A tryptophan sits on one helix of this site, just ahead of a short loop of lysine, asparagine, phenylalanine and aspartate. The target is a HEAT repeat protein from Zetaproteobacteria, possibly just one domain of it, and the binder is an antibody Fv.

Target sequence: MVEEFANDEERTLFLLETLLNKNESLQLRDSAATYLGHHDSDKALKSLIECACNDHEDARLLTACGDAIAEIWDRNKNFDIDVVLAQVAIPAQLEIRGWINSK

Starting binder: VH: EVQLVESGGGLVQPGGSLRLSCAASGFTLPFYSIHWVRQAPGKGLEWVAVISPGLDLTAYADSVKGRFTISADTSKNTAYLQMNSLRAEDTAVYYCARSSPSPSQREVYWGQGTLVTVSS VL: DIQMTQSPSSLSASVGDRVTITCRASQDIYDSLAWYQQKPGKAPKLLIYSADDLESGVPSRFSGSGSGTDFTLTISSLQPEDFATYYCQQTYDASWTFGQGTKVEIK

Predicted complex (target, then binder):
Amino acid sequence: MVEEFANDEERTLFLLETLLNKNESLQLRDSAATYLGHHDSDKALKSLIECACNDHEDARLLTACGDAIAEIWDRNKNFDIDVVLAQVAIPAQLEIRGWINSK
Amino acid sequence: EVQLVESGGGLVQPGGSLRLSCAASGFTLPFYSIHWVRQAPGKGLEWVAVISPGLDLTAYADSVKGRFTISADTSKNTAYLQMNSLRAEDTAVYYCARSSPSPSQREVYWGQGTLVTVSS
Amino acid sequence: DIQMTQSPSSLSASVGDRVTITCRASQDIYDSLAWYQQKPGKAPKLLIYSADDLESGVPSRFSGSGSGTDFTLTISSLQPEDFATYYCQQTYDASWTFGQGTKVEIK
């Protein structure tokens, strides 16, 4: 189904709801994480961190969240990535550290 | 010049409360993390807590979880440590310290400390 | 938590001696290690960050080395003002941990 959104805020809300919905397909949640990573919204970043902190989430999804968080951090450098690293599950942590080390 | 100034230390009875302040200058608080580190008399350094004000994320040492709360007021460029249910073993000099938003900028700046004495 | 183990706990040395202090981490922390000097009644003073980067204003007789789990602070020629307690600190995890300290005393 093709979804039509009135504005960026509405799209962001849909994506973060998709990301946090554990009944949603892994493929769609992974895509939501990726698209949220392209967005400089505080809500997007906080939703990615919330998902990344849940050790029970699929490792692929956790990696996608970690990648999205690192991308936002690299664009903005306006928060301490070390505090995020202290909170997130290991697959997300490894992805973020890999991003930092490649710089 | 980066400066951190702690205040609010003093003498307090066990079970009491105290709030420490860490006034920051020379940098914009939301972009950096503020840590509290304490040192009991004659002992080594013990990390207490951290806040990332931009993300509103916090973490605590196990020894203080549930009793201490770290917070920040970005409009005053100041971080706080609310200490409740104080115990004798909380007696220490409390330092605030700033860490960088980037691991590649691993310099850490320290305040001069404020003494908290928990005694009957 | 990342455990940091310093050695020795104390040492006695004379002015002009070469002093070596070691620090071991319980896991790989890459180069995320700092060294501090502390004198009684004073805040810790940063000497070395990122394992081997000298802080501005710190004399060149101080040097750091190592990576991974094993790190060394070296004072090439001890001076009277260097008698102090030294701490290593991991900065790999935001939940910082410190070594127990090494007291350097005059012989």

Nothing here is measured in a lab: structures and binding effects are all computational predictions. Binder residues are marked HC (heavy chain) or LC (light chain) and numbered sequentially along each chain, while unmarked residues belong to the target. Each variant is compared with the parent, the best design so far, which stays in place until a variant beats it.

## HC positions 59 and 101

HC Ala59 in CDR-H2 grazes Gln87, and HC Pro101 in CDR-H3 hydrogen bonds to Trp73 through its backbone. After HC Ala59 to Arg and HC Pro101 to Tyr, does predicted binding go down?

Yes, it goes down. The variant has no reliable pose. Both new side chains are much larger, so crowding is plausible, but either could be responsible.

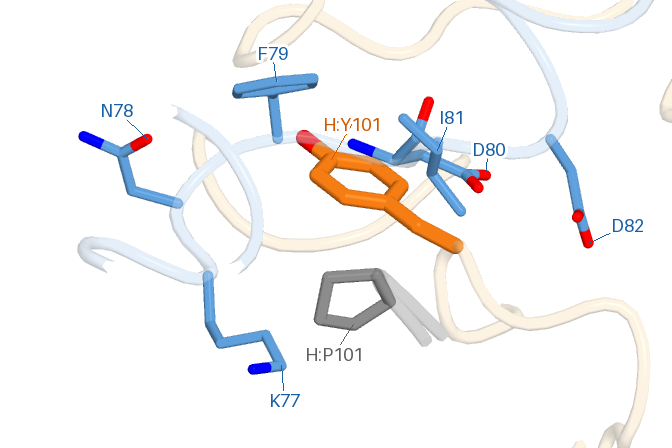
HC Pro101 to Tyr, overlaid on the parent's pose beside target residues Lys77 to Asp82, with the old side chain gray, the new one orange and the target blue. Only one of the repeated predictions is pictured each time, with dashes for its possible hydrogen bonds; the description keeps to bonds found in a majority of the models.

## Two positions in CDR-L3

LC Tyr92 lies against Arg97, hydrogen bonding through both backbone and side chain, while LC Ala94 touches Asp82 and Val83. Would LC Tyr92 to Gln with LC Ala94 to Tyr make the binder worse or better?

Worse, by prediction, and its placement becomes uncertain. Glutamine may miss the ring's contact with Arg97, or tyrosine may overfill the alanine's space.

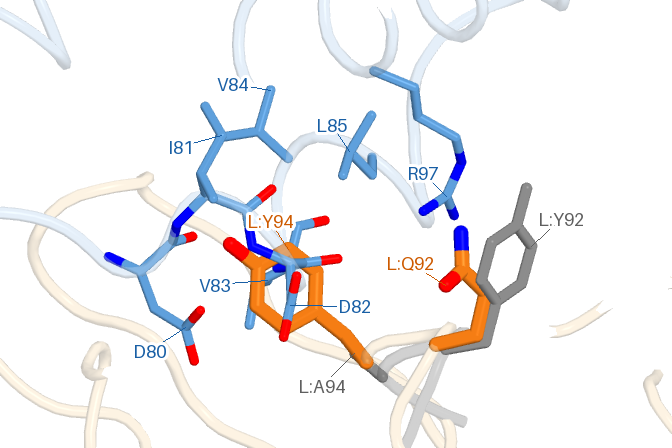
LC Tyr92 to Gln and LC Ala94 to Tyr, overlaid on the parent's pose near target Asp82, Val83 and Arg97.

## Two serines in CDR-H3

HC Ser102 only brushes Trp73, and HC Ser104 makes no lasting contact. Is binding diminished by HC Ser102 to Asp with HC Ser104 to Arg?

No, predicted binding is enhanced, and this variant becomes the parent. The aspartate rests against Trp73 and Lys77. The arginine forms a salt bridge with Asp74, touches Ile100 and Lys103, and hydrogen bonds to the Lys103 backbone. The added contacts seem to outweigh both the arginine's closeness to positive Lys77 and a lost contact between HC Leu57 and Val83, though the credit belongs to the pair.

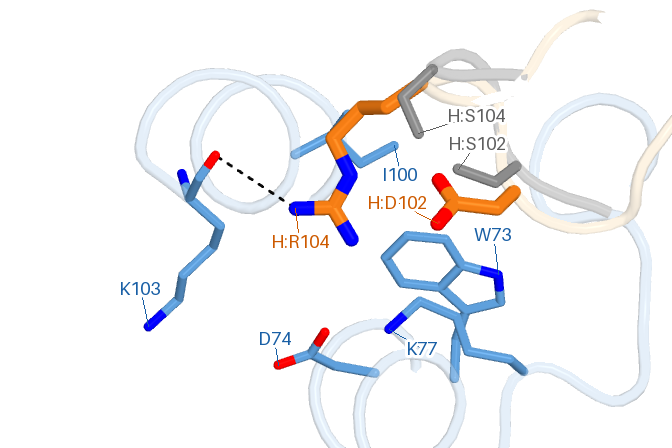
HC Ser102 to Asp and HC Ser104 to Arg, with target Trp73, Asp74, Lys77, Ile100 and Lys103.

## The prolines at HC 101 and 103

HC Pro101 now contacts Lys77 and Phe79 as well as Trp73, and HC Pro103 nestles against Trp73, Ile81 and Ile100. Is HC Pro101 to Ala with HC Pro103 to Gly worth synthesizing for tighter binding?

No, it is predicted to bind far worse, with no dependable pose. Removing both rings probably loosens the loop and strips away nonpolar surface.

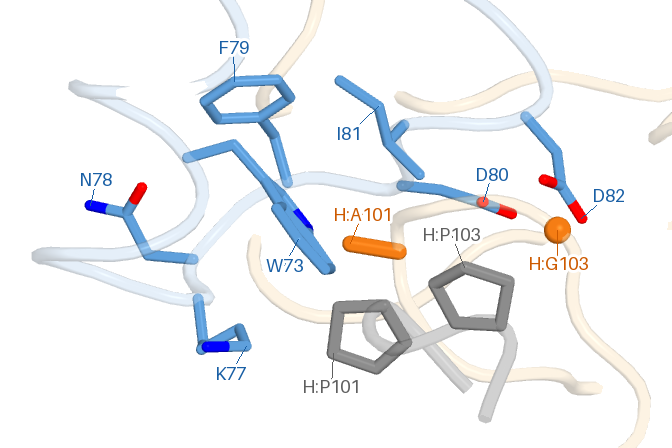
HC Pro101 to Ala and HC Pro103 to Gly, overlaid on the parent's pose near target Trp73, Lys77, Phe79 and Ile81.

## HC positions 58 and 103

HC Thr58 makes a backbone hydrogen bond to Gln87, and HC Pro103 covers Trp73, Ile81 and Ile100. Does modelled binding drop after HC Thr58 to Lys and HC Pro103 to Gly?

Yes, it drops, and the pose is uncertain. Lysine could in principle keep a backbone bond, so suspicion leans toward the glycine, which has no side chain to offer that hydrophobic patch.

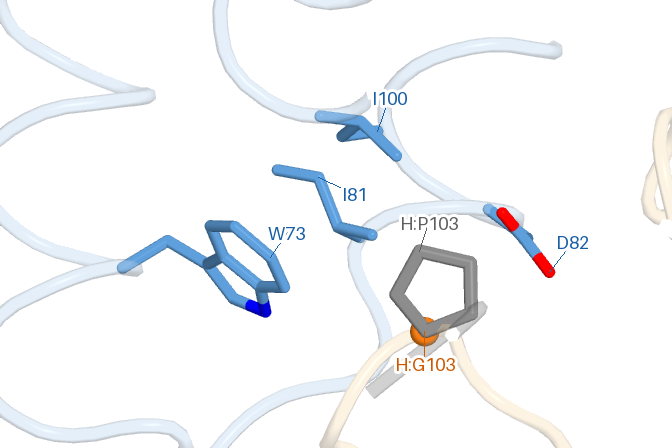
HC Pro103 to Gly, with target Trp73, Ile81, Asp82 and Ile100.

## An aromatic replacement on each chain

HC Ser33 in CDR-H1 hydrogen bonds to Asp80, and LC Tyr92 leans on Arg97. Would HC Ser33 to Phe with LC Tyr92 to Trp hurt or help?

The prediction is that it hurts badly, and no convincing complex emerges. Phenylalanine cannot replace the serine's hydrogen bond, and either larger side chain might crowd the interface.

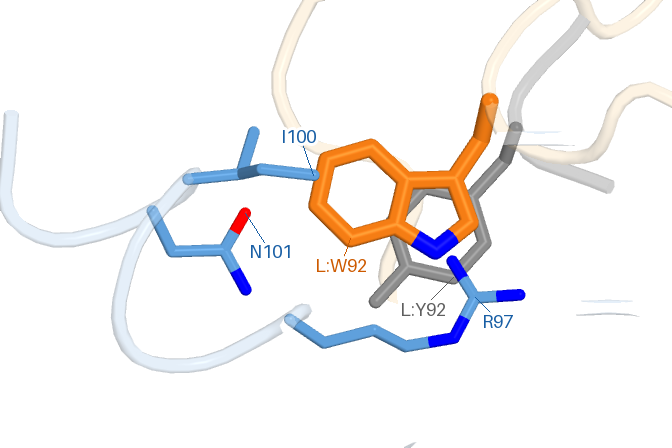
LC Tyr92 to Trp, overlaid on the parent's pose near target Arg97, Ile100 and Asn101.

## HC positions 53 and 104

HC Pro53 has no stable contact, whereas HC Arg104 reaches Asp74, Ile100 and Lys103 and sits near Lys77. Is binding diminished by HC Pro53 to Val with HC Arg104 to Pro?

No, predicted binding is about the same, and the parent stays. Neither new residue engages the target, and HC Pro103 loses Ile100. The contacts do not explain why this costs so little. Proline may compensate by stiffening the loop, or the salt bridge may be worth less than it looks.

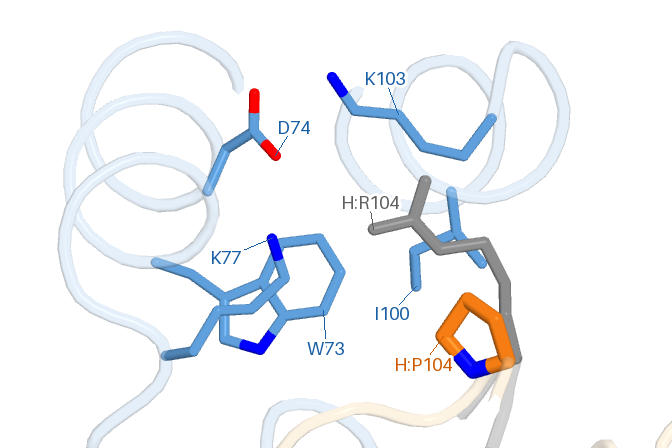
HC Arg104 to Pro, with target Trp73, Asp74, Lys77, Ile100 and Lys103.

## HC positions 33 and 103

HC Ser33 bonds to Asp80, and HC Pro103 sits against Trp73 and the two isoleucines. Is HC Ser33 to Lys with HC Pro103 to Met worth making?

No, computed binding is far worse, without a settled pose. Lysine complements aspartate on paper, and methionine is hydrophobic, but both are long and flexible where compact residues may be needed.

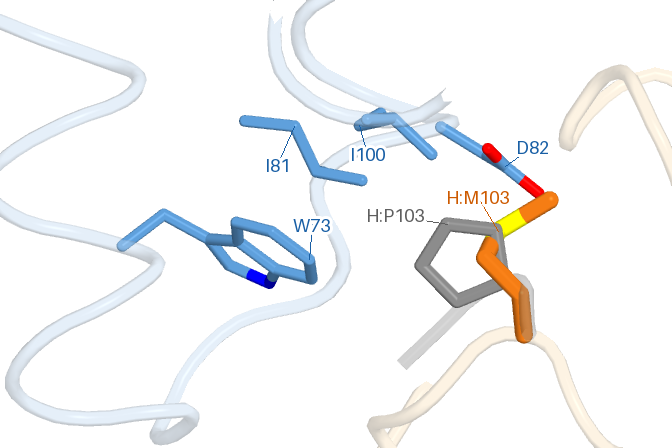
HC Pro103 to Met, overlaid on the parent's pose near target Trp73, Ile81, Asp82 and Ile100.

## Serine and valine in CDR-H3

HC Pro101 meets Trp73, Lys77 and Phe79, while HC Pro103 meets Trp73, Ile81 and Ile100. After HC Pro101 to Ser and HC Pro103 to Val, does predicted binding fall?

Yes, it falls, and the binder cannot be placed reliably. Valine is nonpolar and close to proline in size, but neither replacement restrains the backbone as proline does, which may matter here.

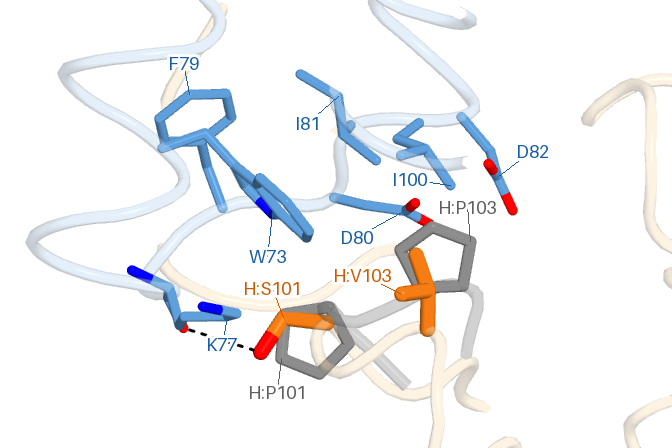
HC Pro101 to Ser and HC Pro103 to Val, with target Trp73, Lys77, Phe79, Ile81 and Ile100.

## Asparagine at HC 101

HC Pro101 bonds to Trp73 through its backbone and lies against Lys77 and Phe79. Would HC Pro101 to Asn, on its own, make binding worse or better?

Far better, by prediction, and this is the new parent. Asparagine keeps those contacts, touches Asp80, and hydrogen bonds to the backbone of Lys77 and Asp80. HC Leu57 also regains Val83. The likely reason is that a short amide, able to donate and accept hydrogen bonds, suits the target loop's exposed backbone.

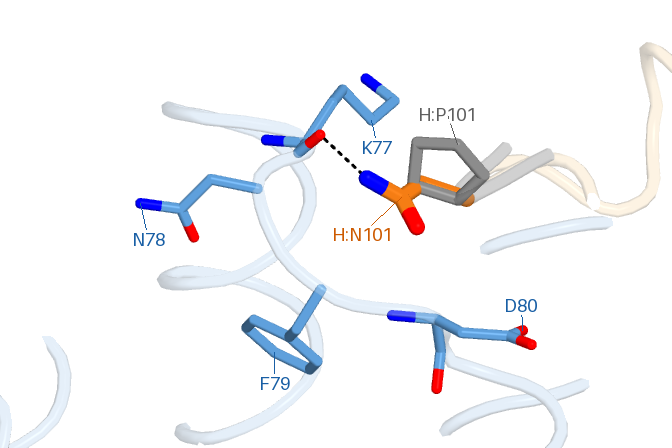
HC Pro101 to Asn, with target Lys77, Asn78, Phe79 and Asp80.

## Leucine at HC 52

HC Ser52 in CDR-H2 touches Val83. Is binding diminished by HC Ser52 to Leu?

No, it is predicted to stay level, so the replacement is not kept. Leucine reaches Phe79 as well as Val83, and HC Leu55 picks up Lys46. There seems to be room here, but the extra contact brings no clear benefit.

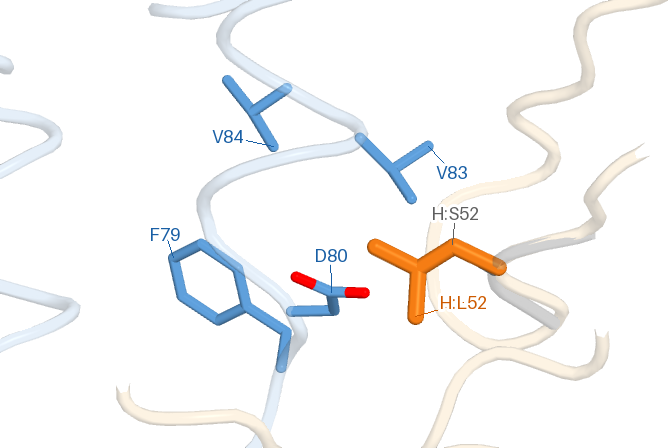
HC Ser52 to Leu, with target Phe79, Asp80, Val83 and Val84.

## Alanine at HC 101

HC Asn101 bonds to Trp73 and the backbone of Lys77 and Asp80, and touches Phe79. Is HC Asn101 to Ala worth synthesizing?

No, it is expected to bind far worse, and the pose becomes unreliable. This single replacement points to the side chain itself. Alanine offers neither asparagine's amide nor proline's rigidity.

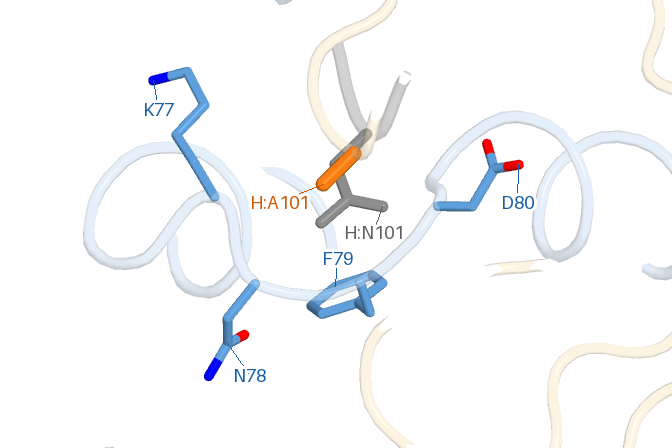
HC Asn101 to Ala, with target Lys77, Asn78, Phe79 and Asp80.

## HC positions 31 and 102

HC Phe31 in CDR-H1 rests on Asn78, and HC Asp102 on Trp73 and Lys77. Does predicted binding go down after HC Phe31 to Tyr and HC Asp102 to Glu?

Yes, steeply, and no trustworthy pose remains. Both replacements look conservative, adding only a hydroxyl and a methylene, so one of these positions may have very little tolerance.

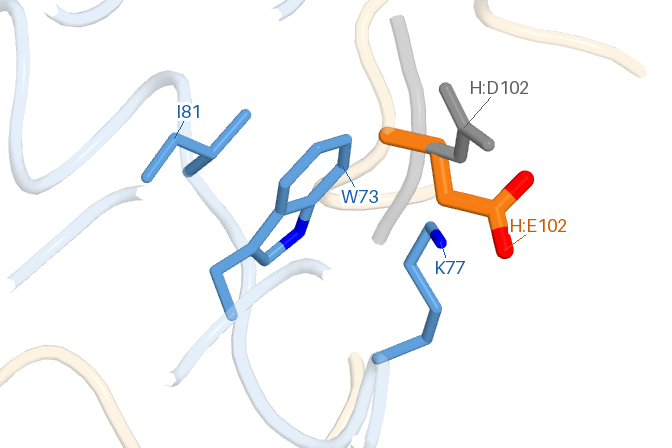
HC Asp102 to Glu, overlaid on the parent's pose near target Trp73, Lys77 and Ile81.

## Isoleucine at HC 104

In this parent, HC Arg104 touches Ile100 and lies near the like charge of Lys77. Would HC Arg104 to Ile make things worse or better?

Far worse, in the prediction. Isoleucine finds no lasting contact, HC Asn101 stops packing against Asp80, and HC Asp102 loses Trp73. Since proline was tolerated here in an earlier pair, losing the charge is an incomplete explanation. The branched side chain may disturb the loop's shape.

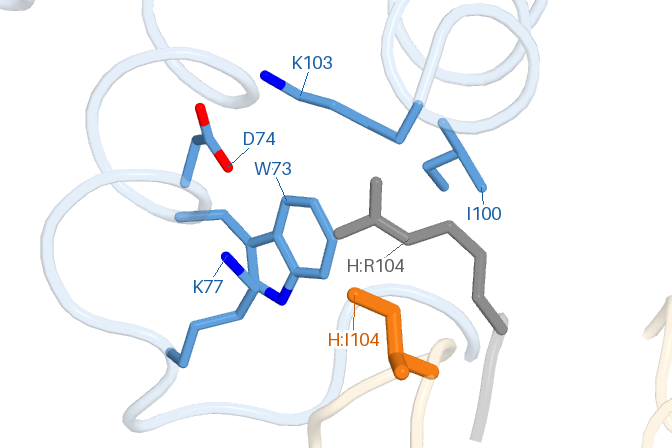
HC Arg104 to Ile, with target Trp73, Asp74, Lys77, Ile100 and Lys103.

## Tyrosine and leucine in CDR-H3

HC Asn101 grips the loop from Lys77 to Asp80, and HC Pro103 contacts Trp73, Ile81 and Ile100. Is binding diminished by HC Asn101 to Tyr with HC Pro103 to Leu?

Yes, predicted binding is greatly diminished, with no clear pose. The pair removes the amide and the proline ring while adding bulk, and any of these could spoil the fit.

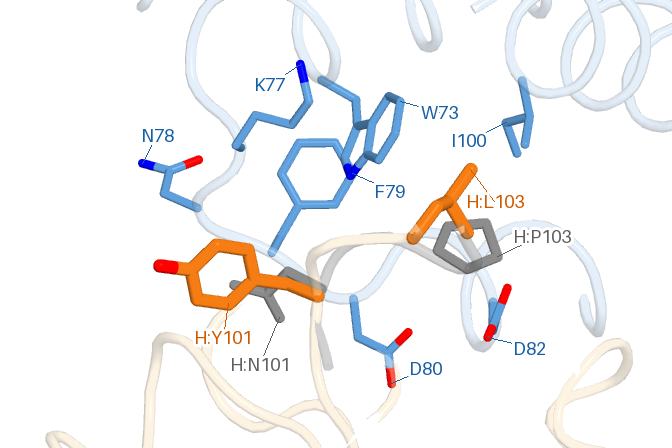
HC Asn101 to Tyr and HC Pro103 to Leu, with target Trp73, Lys77, Phe79, Asp80 and Ile100.

## HC 104 and LC 92

HC Arg104 touches Ile100 near Lys77, and LC Tyr92 meets Arg97 with both ring and backbone. Is HC Arg104 to Gln with LC Tyr92 to Ala worth making?

No, it is predicted to bind worse. Glutamine hydrogen bonds to the Ile100 backbone and alanine keeps the backbone bond to Arg97, but neither retains its predecessor's packing. Either loss could account for the decline.

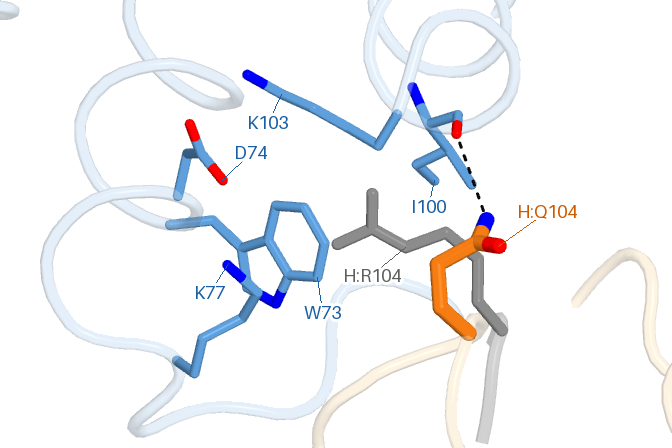
HC Arg104 to Gln, with target Trp73, Asp74, Lys77, Ile100 and Lys103.

## CDR-H1 and CDR-L1

HC Phe31 rests on Asn78, while LC Tyr30 has no persistent contact. After HC Phe31 to Tyr and LC Tyr30 to His, does predicted binding go down?

No, it goes up instead, and both replacements are kept. The tyrosine still lies on Asn78, and the histidine touches and hydrogen bonds to the target's Asn101. That new bond is a plausible source of the gain, though it is not tested alone. The result also suggests that HC Asp102 to Glu was the problem in the earlier pair containing HC Tyr31.

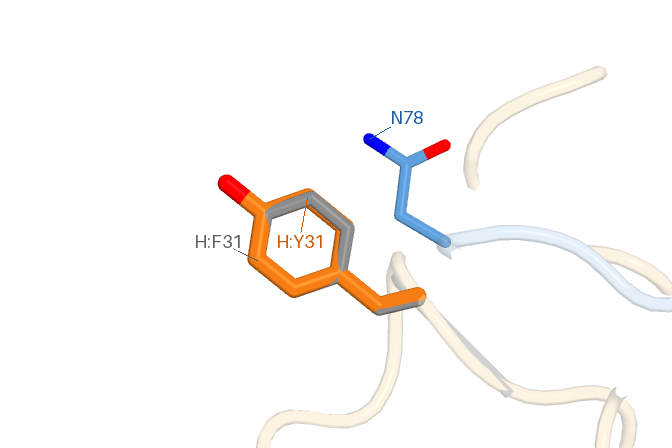
HC Phe31 to Tyr, with target Asn78.

## What this target wants

That variant is the best overall, with a confidently modelled interface and far better predicted binding than the start. It carries HC Phe31 to Tyr, HC Pro101 to Asn, HC Ser102 to Asp, HC Ser104 to Arg and LC Tyr30 to His.

Final binder: VH: EVQLVESGGGLVQPGGSLRLSCAASGFTLPYYSIHWVRQAPGKGLEWVAVISPGLDLTAYADSVKGRFTISADTSKNTAYLQMNSLRAEDTAVYYCARSSNDPRQREVYWGQGTLVTVSS VL: DIQMTQSPSSLSASVGDRVTITCRASQDIHDSLAWYQQKPGKAPKLLIYSADDLESGVPSRFSGSGSGTDFTLTISSLQPEDFATYYCQQTYDASWTFGQGTKVEIK

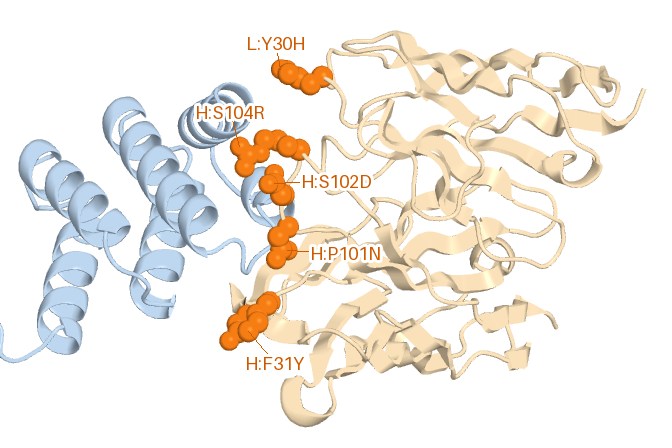
The whole final complex, with the target pale blue, the binder pale orange and the side chains that differ from the start as orange spheres.

The predictions favor a closely fitted CDR-H3. The clearest preference is asparagine at HC 101, bonding to the backbone of Lys77 and Asp80. Beside it they favor aspartate at HC 102 against Trp73 and Lys77, proline at HC 103 on Trp73, Ile81 and Ile100, and arginine at HC 104, which pairs with Asp74 in the final model. The unchanged HC Arg106 forms salt bridges with Asp80 and Asp82.

Around that core, HC Leu55 covers Leu45, Ile49 and Phe79, while HC Leu57 covers Val83, Val84 and Gln87. The favored design has an aromatic ring at HC 31 on Asn78, histidine at LC 30 for the target's Asn101, and LC Tyr92 and LC Asp93 on Arg97.

The predictions argue most directly against alanine at HC 101 and isoleucine at HC 104. On the weaker evidence of paired replacements, they also discourage replacing HC Pro103 or LC Tyr92, lengthening HC Asp102, and putting large side chains at HC 33, HC 101 or LC 94.